Student: What surface does this nanobody cover on its target, a cyanobacterial putative restriction endonuclease domain-containing protein?

Tutor: Mostly loops bearing prolines and other nonpolar side chains, beside a cluster of charges. All structures and binding changes here are computed, with no measurement to confirm them.

Student: The target sequence is MYQYELPKYLPTADELPCSDDTPVDNELQELIPSLLKSILRMLWEERMDWFFGIDMAIYTDPEQPPIVPDGFLSLNVERVFDENLRLSYTLWEEEVPPVLVLEVVSTKPGGEYTTKLQEYARIGVLYYVIYHPKRRRKARLEIYQLHKGIYELQTLNPVWMPEIGLGIGC
The starting nanobody, numbered sequentially rather than by an antibody scheme, is QVQLQESGGGLVQAGGSLRLSCAASGSIAGANLMTWYRQAPGKQREWVATMDRYGITKYASSVEGRFTLSRDNAKNTVYLQMNSLKPEDTAVYYCNLYYRKDDYWGQGTQVTVSS

The predicted pose of the binder on its target:
Amino acid sequence: MYQYELPKYLPTADELPCSDDTPVDNELQELIPSLLKSILRMLWEERMDWFFGIDMAIYTDPEQPPIVPDGFLSLNVERVFDENLRLSYTLWEEEVPPVLVLEVVSTKPGGEYTTKLQEYARIGVLYYVIYHPKRRRKARLEIYQLHKGIYELQTLNPVWMPEIGLGIGC
Amino acid sequence: QVQLQESGGGLVQAGGSLRLSCAASGSIAGANLMTWYRQAPGKQREWVATMDRYGITKYASSVEGRFTLSRDNAKNTVYLQMNSLKPEDTAVYYCNLYYRKDDYWGQGTQVTVSS
């Protein structure tokens, strides 16, 4: 039996602007998924059963258009080191939905609380993380956990994600 | 804001071909998805085909093998080549561009396939 590691936090508030009064420009919001992926590479350097996709199409149904999250994490899948070895994520071939999806909200809503939320719930994404880089006076990071087909906003800081073995928060 | 204009629709006999064009007012090179939908009278809009930013294409089963999606980034245009057309392909065809978390839609172009 491996020793259970203490929860590790994904970098958030100190590495991503979570506090009010500091605007996040468009260039930084494009880097947020890459930052998260880089941190996961550091934390899971030797782990071989995970994949983090960035701006990669997820084909959920052969009769429907794909959905494109800003970032997603899948566990129990083959880890891919060469970006050119996996250009899309086909759910019926992988047989495992992403465990976590990250959406970074631009200045305009992009369906993060409507169509994307519904689709991620439908395919069984357990953790839905929404980051609002330009939000002031409210939390910039929202973490939803799927429970019986409905996403419930998590209010603790940090949120412990046992299925992933990490915590996320500001 | 990107504006889209479809063209190339019209009346064609069954078994014929049409090529639809979707011209964008701005660059399409960074688009996440380029998608065609269609809607027949009295029916819900249905997905036809999608190309992602890497050029990987997917087609609905009803059109696979008959329709081909392509793009020309220099002309900021997406094409749908429709071969072996059937009367059930009759619909208004809509172009959609998903870019930087925004959906952009054209006004549609009518395709009518006579038997």

What about binder tyrosine 54 to glutamate with aspartate 102 to glutamate?

Tutor: Tyr54 in CDR2 rests on target Leu87, and Asp102 in CDR3 forms a salt bridge with target Lys108. The pair is predicted to be beneficial and becomes the best design so far. Glu54 still meets Leu87, while Glu102 has no steady partner, so the contacts leave the gain unexplained.

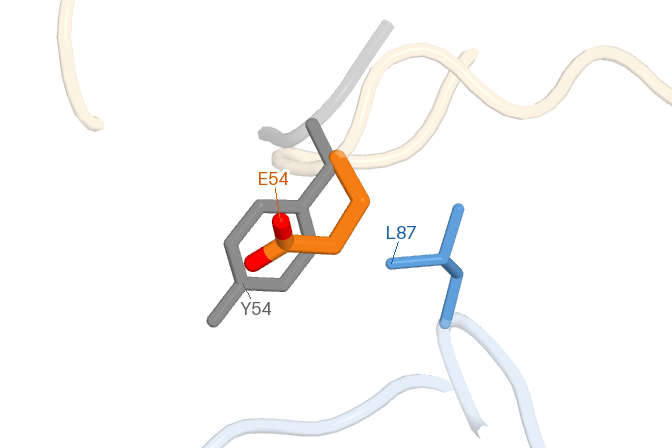
Tyrosine 54 to glutamate beside target Leu87, with the old side chain gray, the new orange and target residues blue. The close-ups each come from a single predicted structure, whose polar contacts are dashed; the discussion ignores those that don't recur across predictions.

Student: And isoleucine 56 to histidine with tyrosine 98 to leucine?

Tutor: Ile56 in CDR2 contacts target Leu87; Tyr98 in CDR3 hydrogen-bonds to target Lys116. This candidate is predicted to be neutral and is not kept. His56 adds a hydrogen bond to Leu87's backbone, perhaps offsetting the one Leu98 cannot make. Binder Arg100 pairs with target Asp55 and Asp70, while binder Arg53 loses its Asp55 salt bridge.

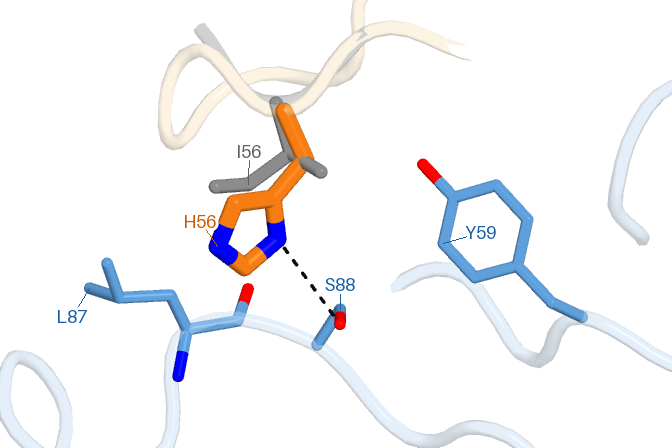
Isoleucine 56 to histidine near target Tyr59, Leu87 and Ser88.

Student: Leucine 33 to valine with lysine 58 to valine?

Tutor: Leu33 in CDR1 lies against target Pro66 and Val68, and Lys58 in CDR2 against target Tyr59. The candidate scores far below the best design so far, with no reliable placement. Valine may be too short at either site.

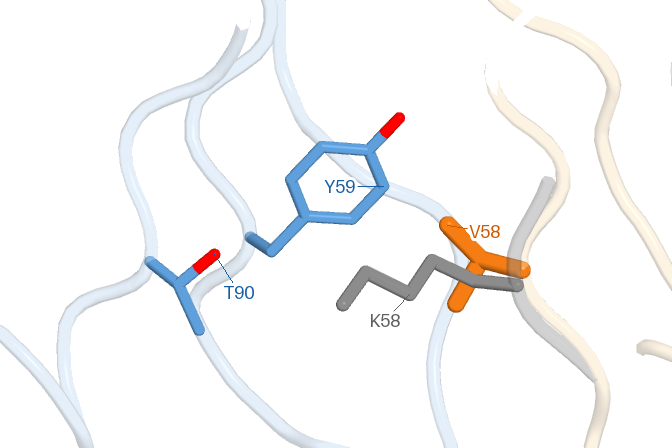
Lysine 58 to valine, overlaid on the earlier pose, near target Tyr59 and Thr90.

Student: Leucine 33 to glutamine, arginine 53 to tyrosine and tyrosine 59 to tryptophan?

Tutor: Leu33 covers that nonpolar patch. In CDR2, Arg53 has a salt bridge and backbone hydrogen bond to target Asp55, and the binder's Tyr59 grazes target Pro62. The trio is predicted to bind much worse, and its position is uncertain. Adding polarity at 33 or removing the charge at 53 could be responsible.

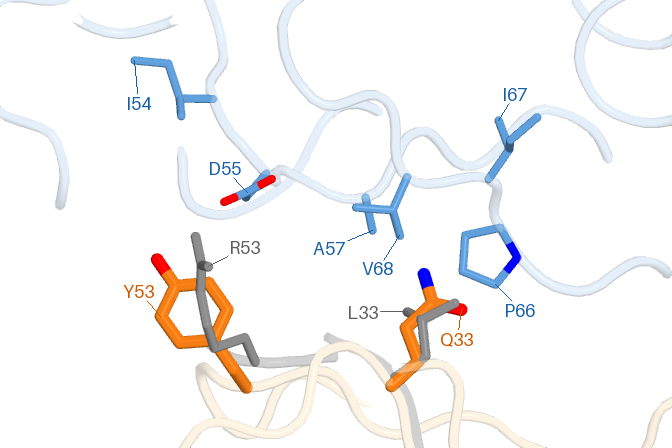
Arginine 53 to tyrosine and leucine 33 to glutamine, overlaid on the earlier pose, near target Asp55, Pro66 and Val68.

Student: How about leucine 33 to isoleucine, glutamate 54 to leucine and lysine 101 to tyrosine?

Tutor: Besides Leu33's patch, this involves Glu54's contact with target Leu87 and CDR3's Lys101, which salt-bridges target Asp70, Glu103 and Glu112. I expect a far weaker binder from the predictions. No dependable pose emerges, but uncharged tyrosine would plausibly suit that acidic cluster poorly.

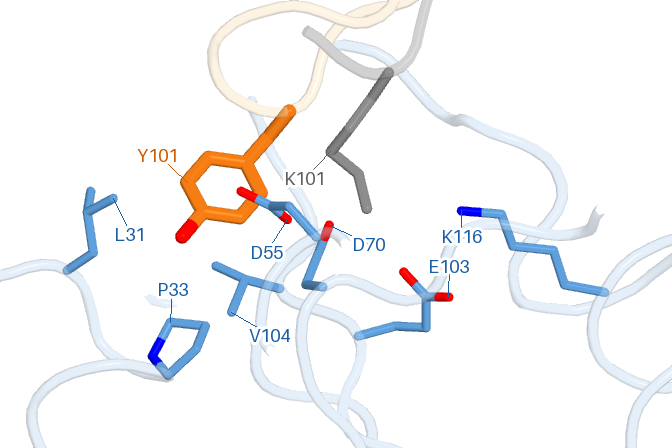
Lysine 101 to tyrosine near target Asp70, Glu103, Val104 and Lys116.

Student: Leucine 33 to tyrosine with threonine 50 to serine?

Tutor: Leu33 and CDR2's Thr50 both touch target Pro66. Changing them is predicted to be strongly deleterious, leaving the pose unresolved. Tyrosine may crowd the proline, while serine offers it less nonpolar surface.

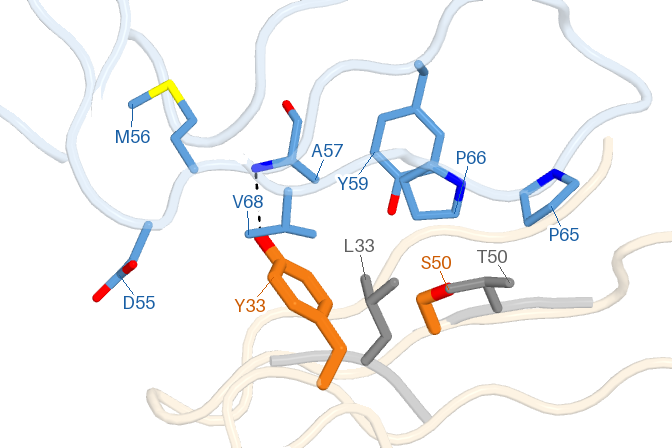
Leucine 33 to tyrosine and threonine 50 to serine near target Pro66 and Val68.

Student: Aspartate 52 to phenylalanine, isoleucine 56 to phenylalanine and tyrosine 98 to tryptophan?

Tutor: Asp52 in CDR2 hydrogen-bonds to target Tyr59, Ile56 meets target Leu87, and Tyr98 bonds to target Lys116. The result is far inferior by the score, without a trustworthy pose. Added bulk and lost polar groups are both possible causes.

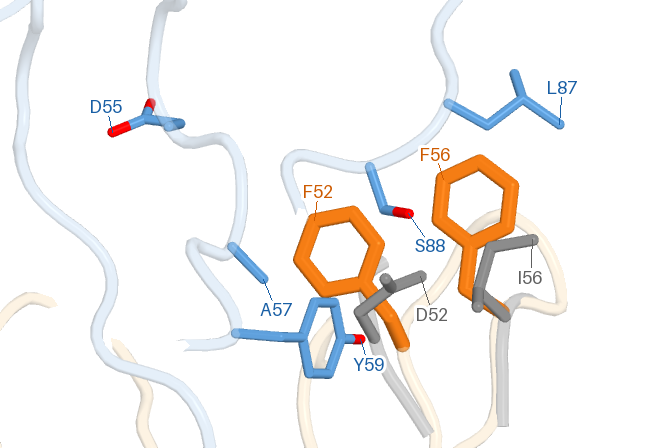
Aspartate 52 and isoleucine 56, each to phenylalanine, overlaid on the earlier pose near target Tyr59 and Leu87.

Student: Leucine 33 to isoleucine with aspartate 52 to glutamate?

Tutor: These residues contact target Pro66 and Val68, and target Tyr59, respectively. Though conservative, the substitutions are predicted to bind much worse together, with no settled pose. Branching at 33 or length at 52 may matter.

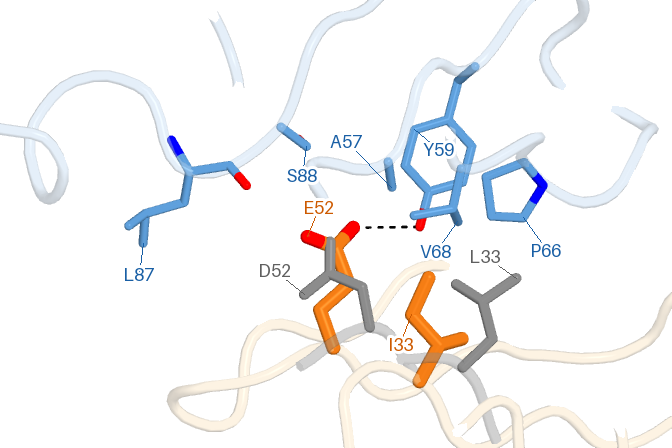
Aspartate 52 to glutamate and leucine 33 to isoleucine near target Tyr59, Pro66 and Val68.

Student: Asparagine 32 to proline with isoleucine 56 to leucine?

Tutor: Asn32 in CDR1 touches target Val68, and Ile56 target Leu87. This scores below the best design so far. Pro32 keeps Val68 and adds target Asp55, while Leu56 shifts to target Tyr59. Proline might strain the loop, but the contacts show no clear cause.

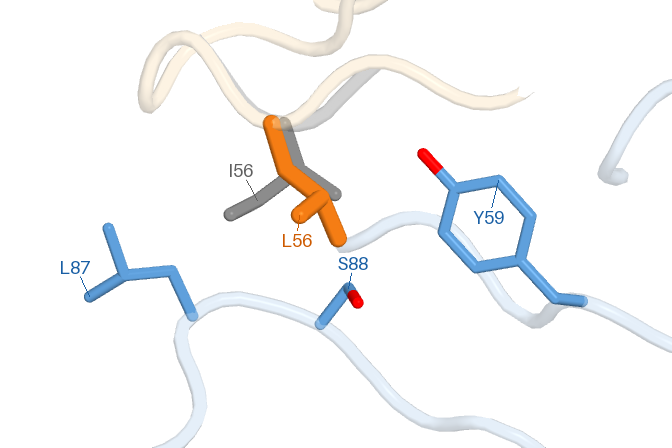
Isoleucine 56 to leucine near target Tyr59, Leu87 and Ser88.

Student: Leucine 33 to isoleucine with tyrosine 98 to tryptophan?

Tutor: Leu33 sits on target Pro66 and Val68, and Tyr98 reaches target Lys116. The candidate is expected to be a much weaker binder and cannot be placed reliably. Both substitutions appear in earlier poorly scoring candidates, so either could be the cause.

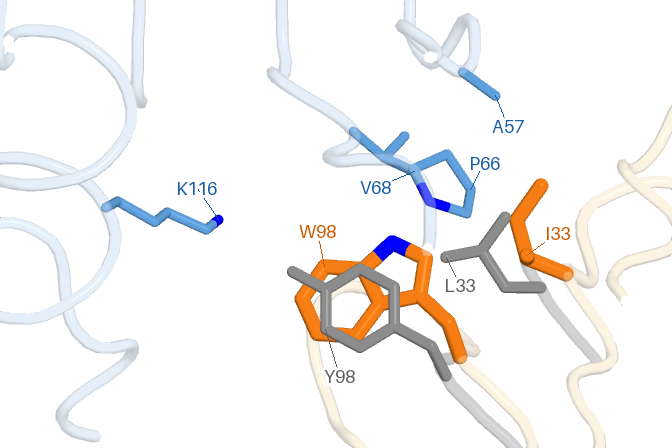
Tyrosine 98 to tryptophan and leucine 33 to isoleucine near target Pro66, Val68 and Lys116.

Student: Asparagine 32 to proline, leucine 33 to valine and tyrosine 98 to phenylalanine?

Tutor: Asn32 and Leu33 share target Val68, and Tyr98 bonds to target Lys116. The set is predicted to be strongly deleterious, with an uncertain pose. Every Leu33 replacement so far fares this way, suggesting its shape matters, though none comes alone.

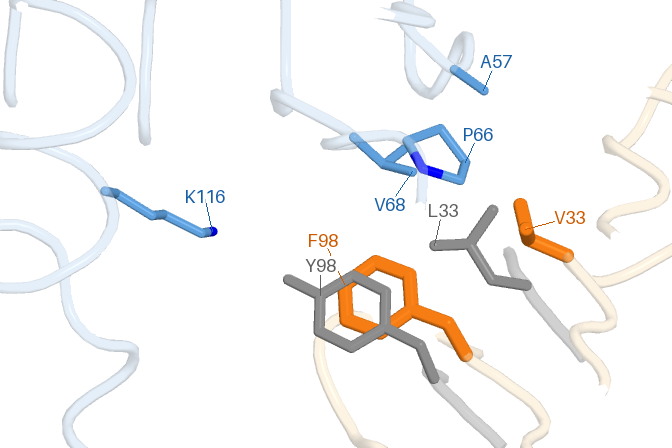
Leucine 33 to valine and tyrosine 98 to phenylalanine near target Pro66, Val68 and Lys116.

Student: Glutamate 54 to glycine, isoleucine 56 to lysine and lysine 58 to isoleucine?

Tutor: Glu54 and Ile56 contact target Leu87, and Lys58 target Tyr59. This is superior by the score and becomes the best design so far. Gly54 only brushes Leu87, and binder Arg53 loses its salt bridge. But Lys56 hydrogen-bonds to target Thr90, Ile58 reaches target Pro62, and both, with binder Asp52, press on Tyr59. Enclosing that ring may explain the shared gain.

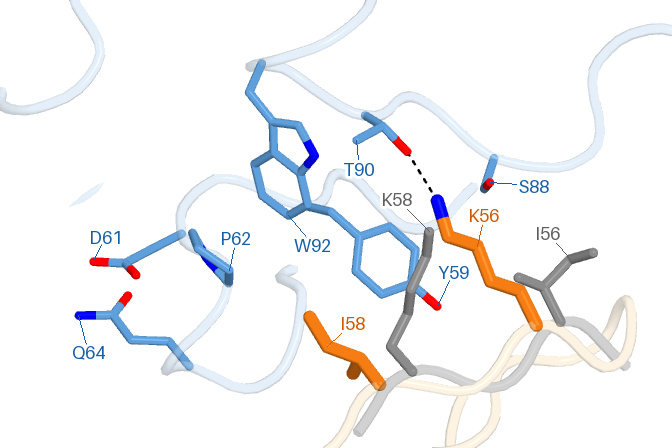
Lysine 58 to isoleucine and isoleucine 56 to lysine near target Tyr59, Pro62 and Thr90.

Student: Threonine 50 to phenylalanine with glycine 54 to aspartate?

Tutor: Thr50 rests on target Pro66, and Gly54 skims target Leu87. The pair is predicted to bind worse. In a different pose, Phe50 meets target Leu31, Ser34 and Leu35, and Asp54 sits near like-charged target Glu30. The ring may not fit against Pro66.

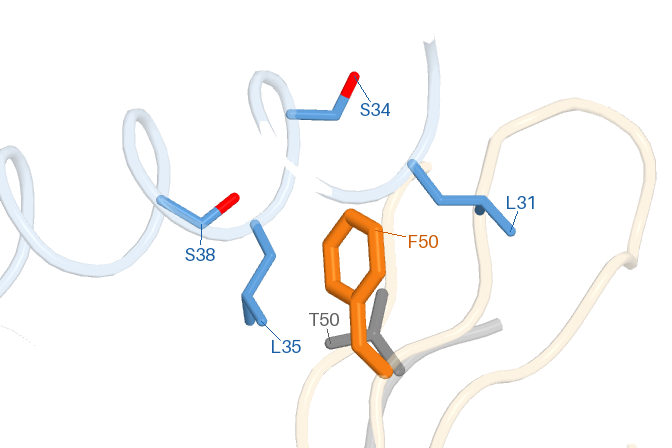
Threonine 50 to phenylalanine near target Leu31, Ser34 and Leu35, with the old binder overlaid on the new pose.

Student: Isoleucine 58 to valine with tyrosine 98 to valine?

Tutor: Ile58 spans target Tyr59 and Pro62, while Tyr98 now lies on target Val68. This candidate is inferior by the score. Val58 loses Pro62 and Val98 has no lasting contact, so shorter reach probably costs packing, despite a new salt bridge from binder Arg100 to target Asp55.

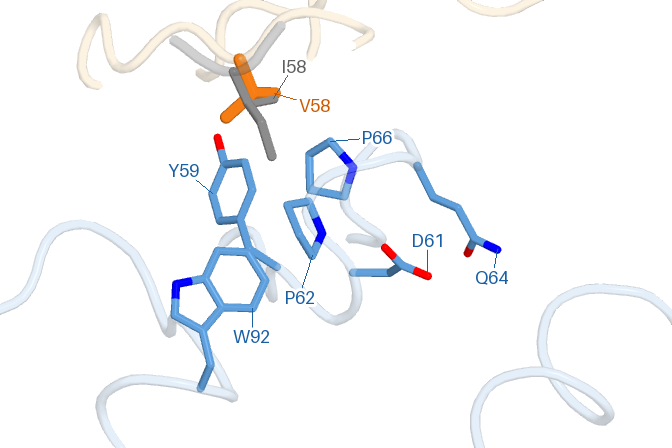
Isoleucine 58 to valine near target Tyr59 and Pro62.

Student: Lysine 56 to asparagine, tyrosine 98 to glycine and glutamate 102 to aspartate?

Tutor: On the target, Lys56 engages Tyr59 and Thr90, Tyr98 touches Val68, and Glu102 grazes Lys108. The candidate scores far below the best design so far. The pose changes: Asn56 bonds to target Glu27, and the other two lack steady partners. Shortened side chains may no longer anchor the original site.

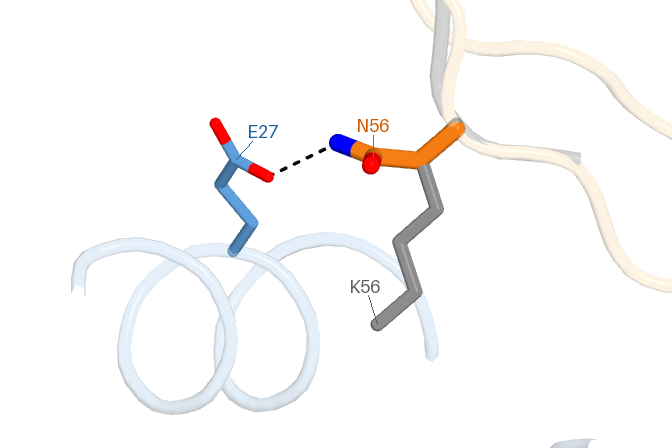
Lysine 56 to asparagine beside target Glu27, with the old binder overlaid on the new pose.

Student: Isoleucine 58 to tyrosine, tyrosine 98 to phenylalanine and glutamate 102 to leucine?

Tutor: Ile58 meets target Tyr59 and Pro62, Tyr98 target Val68, and Glu102 only just reaches target Lys108. A much weaker binder is expected, with no convincing pose. A ring at 58 may be too bulky, though the other substitutions could contribute.

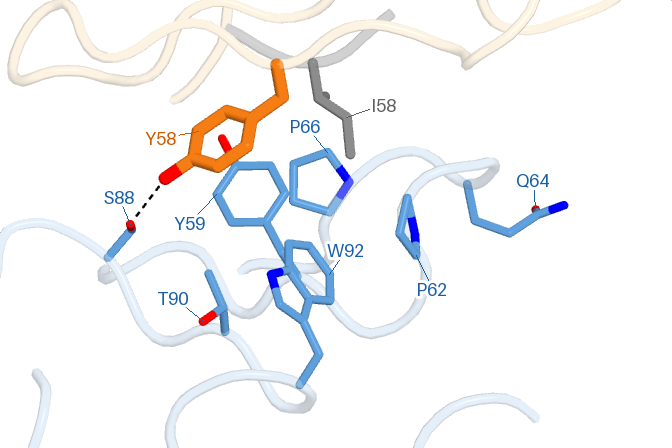
Isoleucine 58 to tyrosine near target Tyr59, Pro62 and Trp92.

Student: Which design is best overall?

Tutor: The one carrying Gly54, Lys56, Ile58 and Glu102. It is predicted to bind far better than the start, with moderate confidence in its interface. Its sequence is QVQLQESGGGLVQAGGSLRLSCAASGSIAGANLMTWYRQAPGKQREWVATMDRGGKTIYASSVEGRFTLSRDNAKNTVYLQMNSLKPEDTAVYYCNLYYRKEDYWGQGTQVTVSS

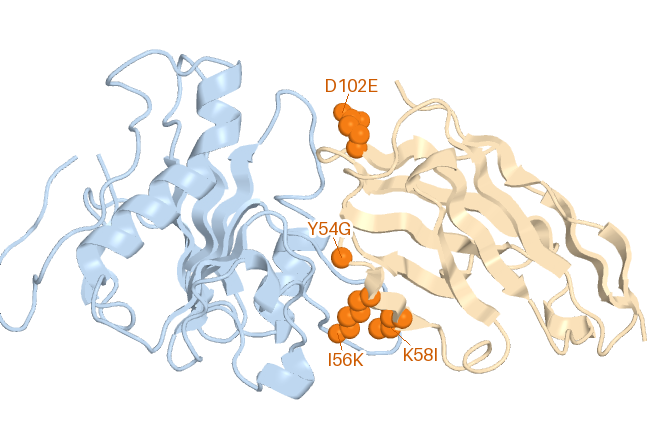
The final complex, target pale blue and binder pale orange, with side chains that differ from the start as orange spheres.

Student: What does this target want from a binder?

Tutor: The predictions favor leucine at 33 and compact threonine at 50 against target Pro66, with Leu33 and Tyr98 covering target Val68. Around target Tyr59, they favor aspartate at 52, lysine at 56 reaching Thr90, and isoleucine at 58 reaching Pro62. The design also keeps positive Lys101 in the acidic cluster, and framework Trp47 and Ser61 along the target's Glu63 loop, the latter two untested.

Since substitutions always come in groups, individual preferences remain inferences. The predictions argue against replacing Leu33 or Lys101, placing rings at 50, 52 or 58, and shrinking 58 and 98 together.